Tuning a nanobody against a Dyadobacter DUF4142 protein

The target was a DUF4142 domain-containing protein from an unclassified Dyadobacter, possibly a single domain of it: MKIATYTLITIICLSSLSCTLNEPPVPPEIDKQFVRSASDLNLLCMRAGETALNRSTAPDLRRYAGESVAFANAMNRELIALGWQKRIPVKELSDAGTGKIDSLRAEPGESFDAAFMEMVVTAHYDLVAVYEMEVASGQDMSIRAWARTKLPIIRENLEKAILVKDSI

The starting binder was a nanobody of 120 residues: EVQLVESGGGLVQPGGSLRLSCTTSTSLSDLHIMGWYRQAPGKQRELVASITRFGNTGYADSMKGRFTISRDNARNTVFLEMNNLTTEDTAVYYCNADLRSRRPLVADYWGQGTQVTVSS

This is the structural model for those sequences.
């Protein structure tokens, strides 16, 4: 249905200077970048937490890692749904994120827990910054409102990550 | 240590435009947030614009629509495009790089500033 509609409209537009195409609005770049960067950071945290569950033997760290994976997964499901509604497809983990996970997997056993927590704290500083910028400057009102709703828990998760990092 | 060098400041007439540059000694992807701040004589330093290493941008309310922050990773440079300048935009503009940790391991880095003067 939609493909046929676009094809017909496109043909008509090629025959006139003022032909209008009935295309959905392009999502604002600020909001598109938010959805994609927030999702990339969630995926990084998920992969890092999964790695920690395979590598760390410290019970408190393993509990934290499991909670972190669950939270990042839930947040990413919400971002995927929001992105679908706004025509912003969520992508796979970035090449930079994949490289960070590869480096984490290569960490020697005695330095693994510290490297994991450093990565997670760094990712949460990035998440807070990304959410704060969407709240301040986002142009899509529903994405901006969603980010505003989540920002307090994102900030709490940063504080939790710092406390866990300091305890190891 | 990260070094930040601002350039592009100067004298401009009201209504004019100016582009500030901030070149960093390290890859922009290693810096969480880059930003522009400004300080007029006798006033507090205030945020103008920020950009994350993912390209997310934020602006102070009074700058929206007139100023644009952007980045060029290949040149390790962050830009501030300033349009429709008024005398109220006269200030020293500072580049800031935030390699943020709540721990004392990493602190904010600041450039030395570049003067922007809007006057006829």

The site was mostly helical, taking in target residues from I30 to L41 and from T122 to Q139, with K100 and the stretch from L158 to D166. All structures and binding outcomes here came from a prediction model, not from measurement. Residues are numbered sequentially along each chain, not by an antibody scheme.

At the start, the binder's CDR1 lay against target T122, Y125, D126 and A129. CDR2 reached from target Q33, S37 and L41 across to V130, M133 and S137, with binder R53 forming a salt bridge to target D126. In CDR3, R102 and R103 paired with target E159 and D166.

The first step was H32→N in CDR1, where the histidine rested on target T122 and Y125 and hydrogen-bonded to D126. The mutation was predicted to be strongly deleterious and was dropped. The variant could not be placed reliably on the target. Asparagine can still make hydrogen bonds, so the missing ring and its packing surface may have been the problem.

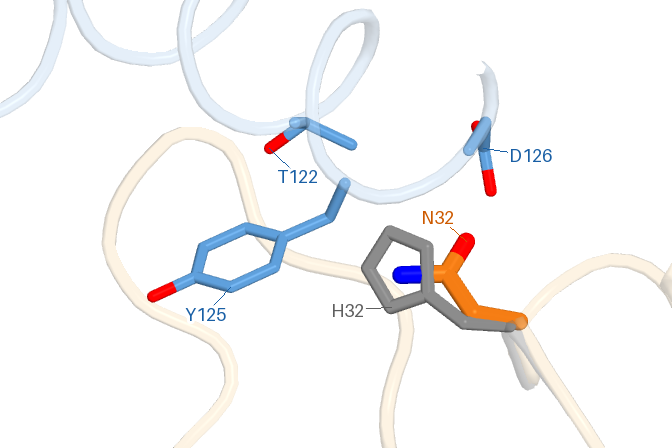
H32→N beside target T122, Y125 and D126, with the old side chain in gray, the new one in orange and target residues in blue. In every panel, a dashed line is a polar contact in that particular model; a bond that most other predictions lack is treated as absent in the text.

Next came L105→G, at a CDR3 leucine with no lasting contact with the target. Predicted affinity increased, and this became the best design so far. The glycine made no lasting contact either, so the interface does not explain the gain. Extra freedom in the loop is one possibility.

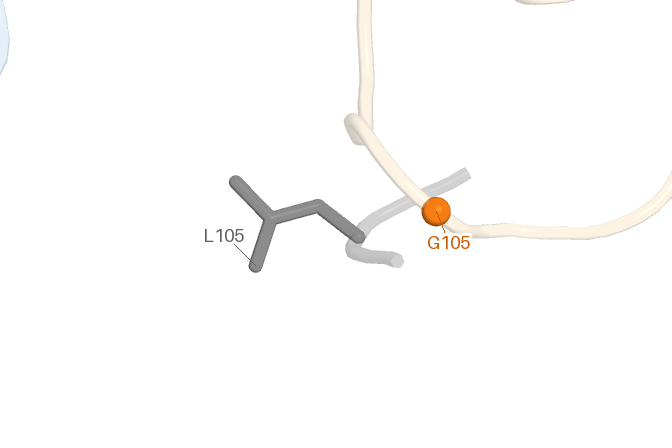
L105→G, with no target residue near enough to draw.

G58→L added a side chain in CDR2 where the glycine only grazed target M133 and S137. It was computed to be highly unfavorable, and the glycine stayed. No dependable pose emerged. A glycine this close to a helix may leave too little room for leucine.

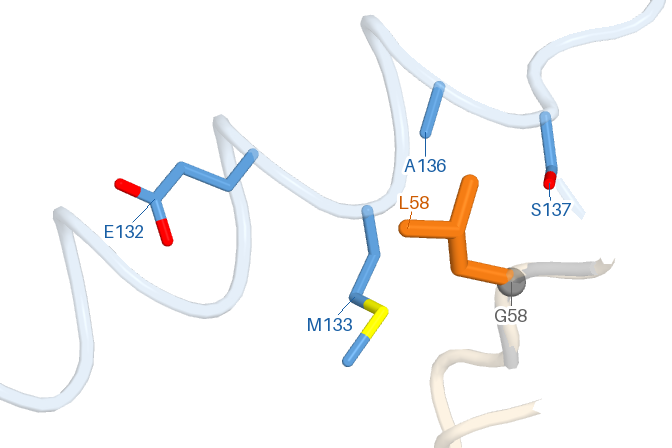
G58→L overlaid on the earlier pose, near target E132, M133, A136 and S137.

F54→N replaced the CDR2 phenylalanine that lay against target S37, L41 and D126. This was predicted to weaken binding greatly and was set aside. The model found no convincing arrangement for the complex. A small polar amide was probably a poor substitute for the nonpolar surface of the ring.

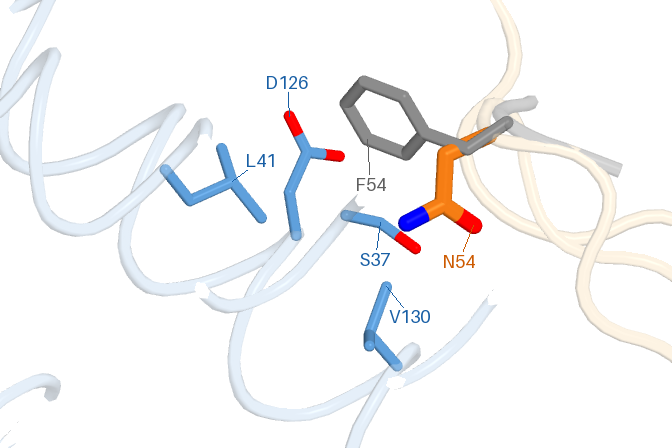
F54→N overlaid on the earlier pose, with target S37, L41, D126 and V130.

R100→Y changed a CDR3 arginine that packed on target Y125, hydrogen-bonded to it through the backbone and formed a salt bridge with E132. The change was predicted to be neutral and was not adopted. Tyrosine kept the packing on Y125 but lost both polar interactions, while binder R103 came near the like-charged target K165. This suggests that the salt bridge to E132 was dispensable, at least with a ring there to cover Y125.

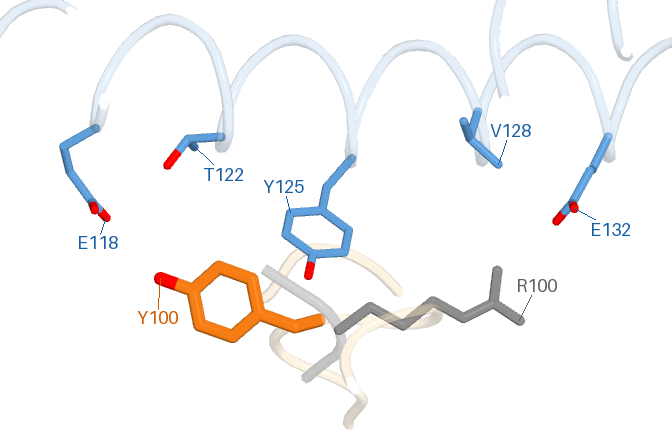
R100→Y among target E118, T122, Y125, V128 and E132.

The following step, N56→G, removed a CDR2 side chain that hydrogen-bonded to target S37 and leaned on V130 and M133. It was predicted to destabilize the complex severely, so the asparagine was retained. The variant had no trustworthy pose. Glycine gives up the polar group and the packing together, and either loss could have contributed.

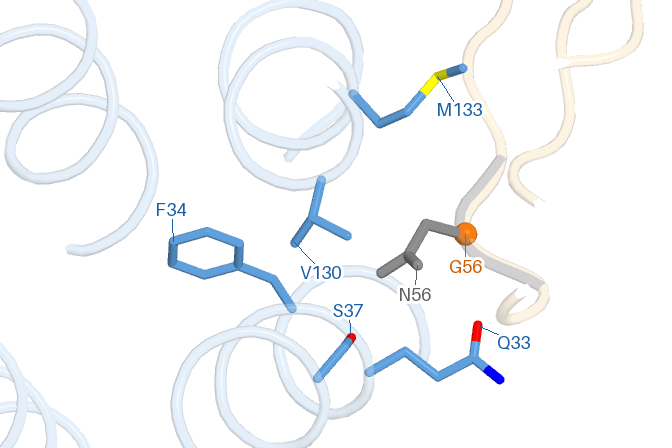
N56→G overlaid on the earlier pose, with target Q33, F34, S37, V130 and M133.

P104→E altered a CDR3 proline that just brushed target Y125. Predicted affinity decreased, and the mutation was discarded. The glutamate found no regular partner. It may have brought an unpaired charge near a face already carrying the acidic D126 and E132, though no contact showed this directly.

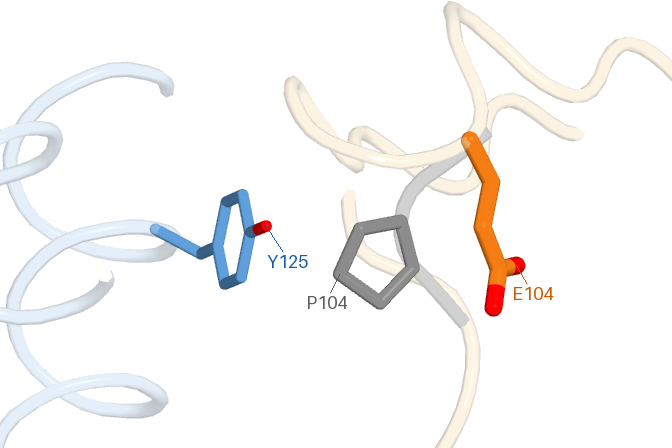
P104→E near target Y125.

F54→I returned to the phenylalanine lying on target S37, L41 and D126. The mutation was predicted to be strongly beneficial, and it joined L105→G in the best design so far. The binder shifted on the target, and isoleucine packed on D126 and V130. Binder H32 gained packing on target V128 and A129 and traded its hydrogen bond to D126 for one to E132, while binder S50 and N56 left target M133. A compact, branched hydrocarbon apparently suited the surface by V130 and let the binder settle differently. Together with the asparagine result, this pointed to nonpolar character mattering more than a ring.

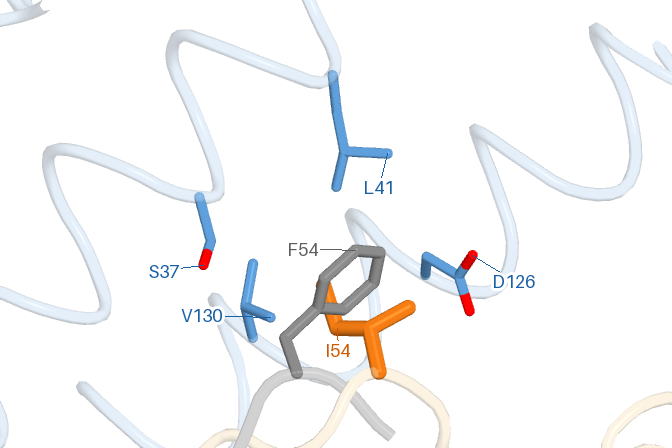
F54→I with target S37, L41, D126 and V130.

D98→K reversed the charge of a CDR3 residue that had no persistent contact with the target. It was computed to be favorable and was carried forward. The lysine also stayed off the target. Elsewhere, binder R102 gained packing on target I162, binder I33 lost its contact with A129, and binder R53 moved near the like-charged target K100. These mixed changes give no clear explanation, although a more positive binder might suit the site's acidic residues at a distance.

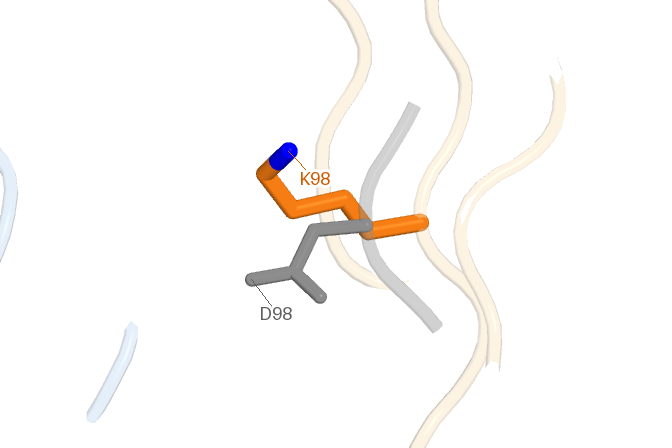
D98→K, with no target residue within drawing range.

H32→F exchanged one ring for another, at a histidine now packed on target Y125 and A129. Predicted affinity was essentially unchanged, and the histidine stayed. Phenylalanine held the same contacts. Binder S101 gained a backbone hydrogen bond to target Y125, while binder N56 and R102 lost their packing on V130 and I162. Since phenylalanine was tolerated and asparagine, in an earlier design, was not, this position seemed to depend more on a ring than on side-chain hydrogen bonding.

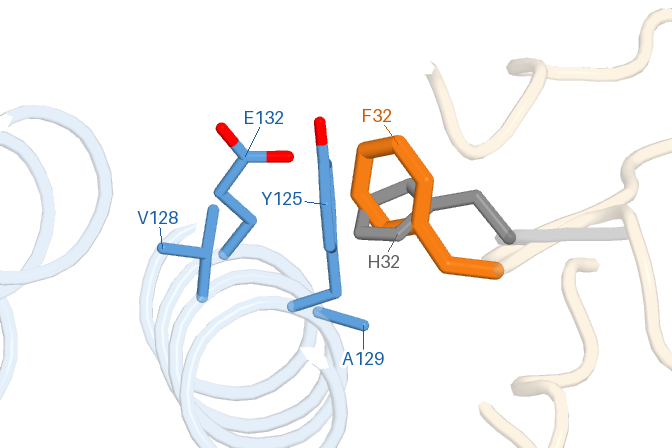
H32→F with target Y125, V128, A129 and E132.

I54→T was tried at the isoleucine that sat on target D126 and V130. It was predicted to weaken binding sharply and was rejected. Threonine still touched D126 but no longer packed on V130, and binder H32 left target A129 and hydrogen-bonded to D126 again. Threonine is branched like isoleucine but smaller and polar, so branching alone appeared insufficient. Both polar residues tried here fared badly, consistent with a need for hydrophobic bulk.

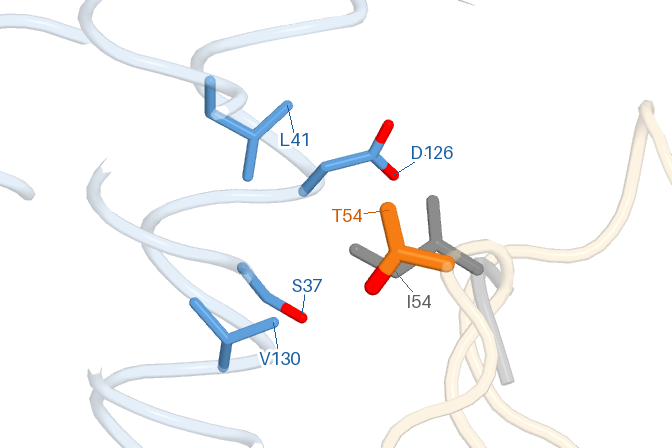
I54→T with target S37, L41, D126 and V130.

G55→L changed the neighboring CDR2 glycine, which made only glancing contact with target Q33. The mutation was predicted to be deleterious and was not kept. Leucine did no more than graze Q33 itself, so the added bulk earned no real packing, and the contacts leave the decline unexplained.

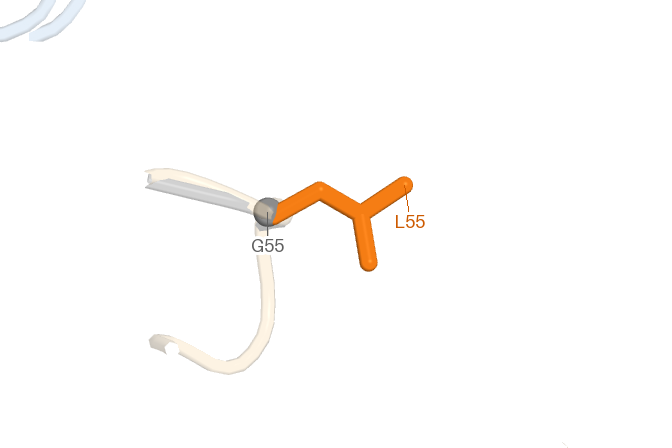
G55→L, with no target residue close enough to show.

G55→Y put an aromatic side chain on that same glycine at the edge of target Q33. This was computed to be unfavorable, and glycine remained. Tyrosine likewise only skimmed Q33. Two different side chains giving the same result suggest that the CDR2 turn needed a backbone shape that glycine adopts easily, though only large replacements were tried.

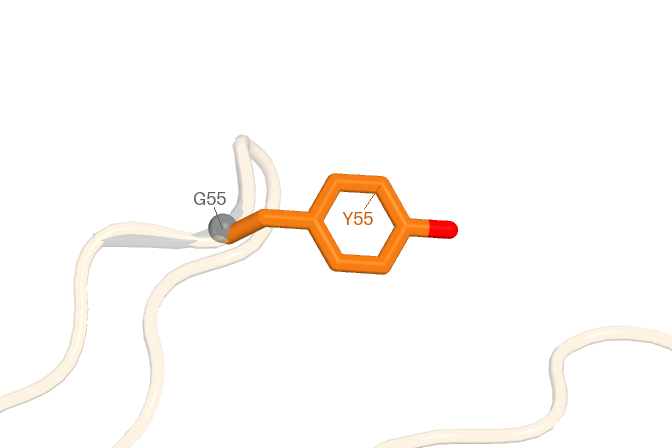
G55→Y, with no target residue near enough to appear.

N56→V replaced an asparagine that by now hydrogen-bonded to target S37 and the backbone of Q33, and packed on V130. The change was predicted to destabilize the complex and was dropped. Valine packed on Q33 and V130 but could not make those hydrogen bonds. Its penalty was milder than that of glycine in an earlier design, which suggests that filling the space helped and that the amide's hydrogen bonds added something more.

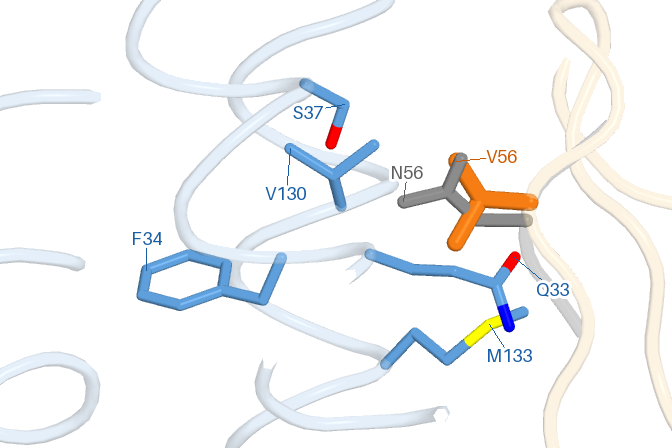
N56→V with target Q33, F34, S37, V130 and M133.

P104→G revisited the CDR3 proline, which at this point had no consistent contact with the target. It was predicted to strengthen binding and entered the best design so far. Both the new glycine and binder S101 formed backbone hydrogen bonds to target Y125. Binder R100 lost a hydrogen bond to target T122 and gained a salt bridge with D126, binder I33 regained A129, and binder R102 left I162. Glycine probably let the loop bend toward Y125. Glutamate had also removed the proline ring without benefit, so glycine's small size or unusual flexibility was the likelier cause.

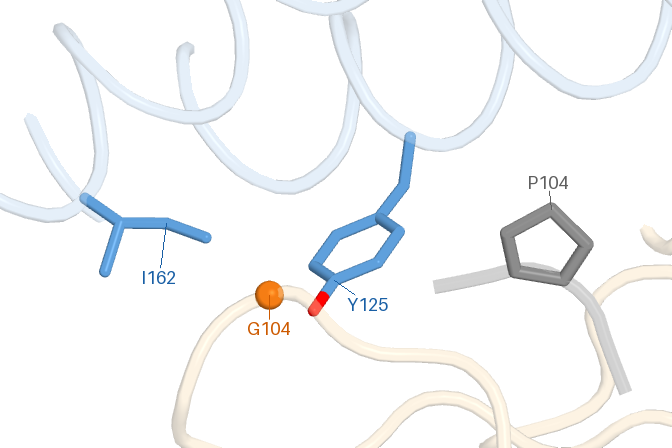
P104→G shown in the variant's pose, with target Y125 and I162.

S101→G removed the side chain of a CDR3 serine that had a backbone hydrogen bond to target Y125. This was predicted to be neutral, and the serine was left in place. Glycine kept the same bond, as one would expect of an interaction that does not use the binder's side chain.

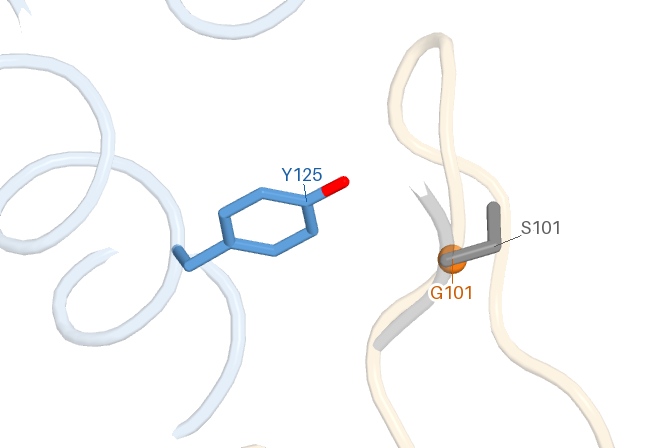
S101→G beside target Y125.

The best design overall carried F54→I + D98→K + P104→G + L105→G. Its predicted binding was much stronger than that of the starting nanobody, and its interface was modelled with confidence.

Its sequence was: EVQLVESGGGLVQPGGSLRLSCTTSTSLSDLHIMGWYRQAPGKQRELVASITRIGNTGYADSMKGRFTISRDNARNTVFLEMNNLTTEDTAVYYCNAKLRSRRGGVADYWGQGTQVTVSS

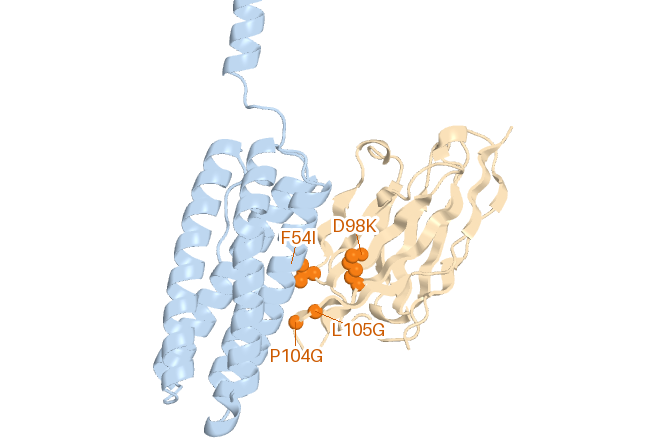
The final complex, with the target in pale blue, the binder in pale orange and the mutated side chains as orange spheres.

The predictions favored a binder centered on the target helix bearing Y125, D126, A129 and V130, with a second hold on Q33 and S37. On the binder, they favored a ring at position 32, histidine or phenylalanine, against target Y125 and A129. Position 54 did best with a compact hydrophobic side chain, isoleucine, against target D126 and V130, and position 56 with asparagine, which could both pack and hydrogen-bond to Q33 and S37. Binder R53 and R100 paired with target D126 in the final model, although R53 was never varied and position 100 had earlier tolerated tyrosine. In CDR3, the predictions favored glycine at 104, allowing backbone contact with target Y125, along with glycine at 105 and lysine at 98 for less certain reasons. They argued against asparagine at 32, small polar residues at 54, loss of the amide at 56, bulky replacements for the glycines at 55 and 58, and glutamate at 104.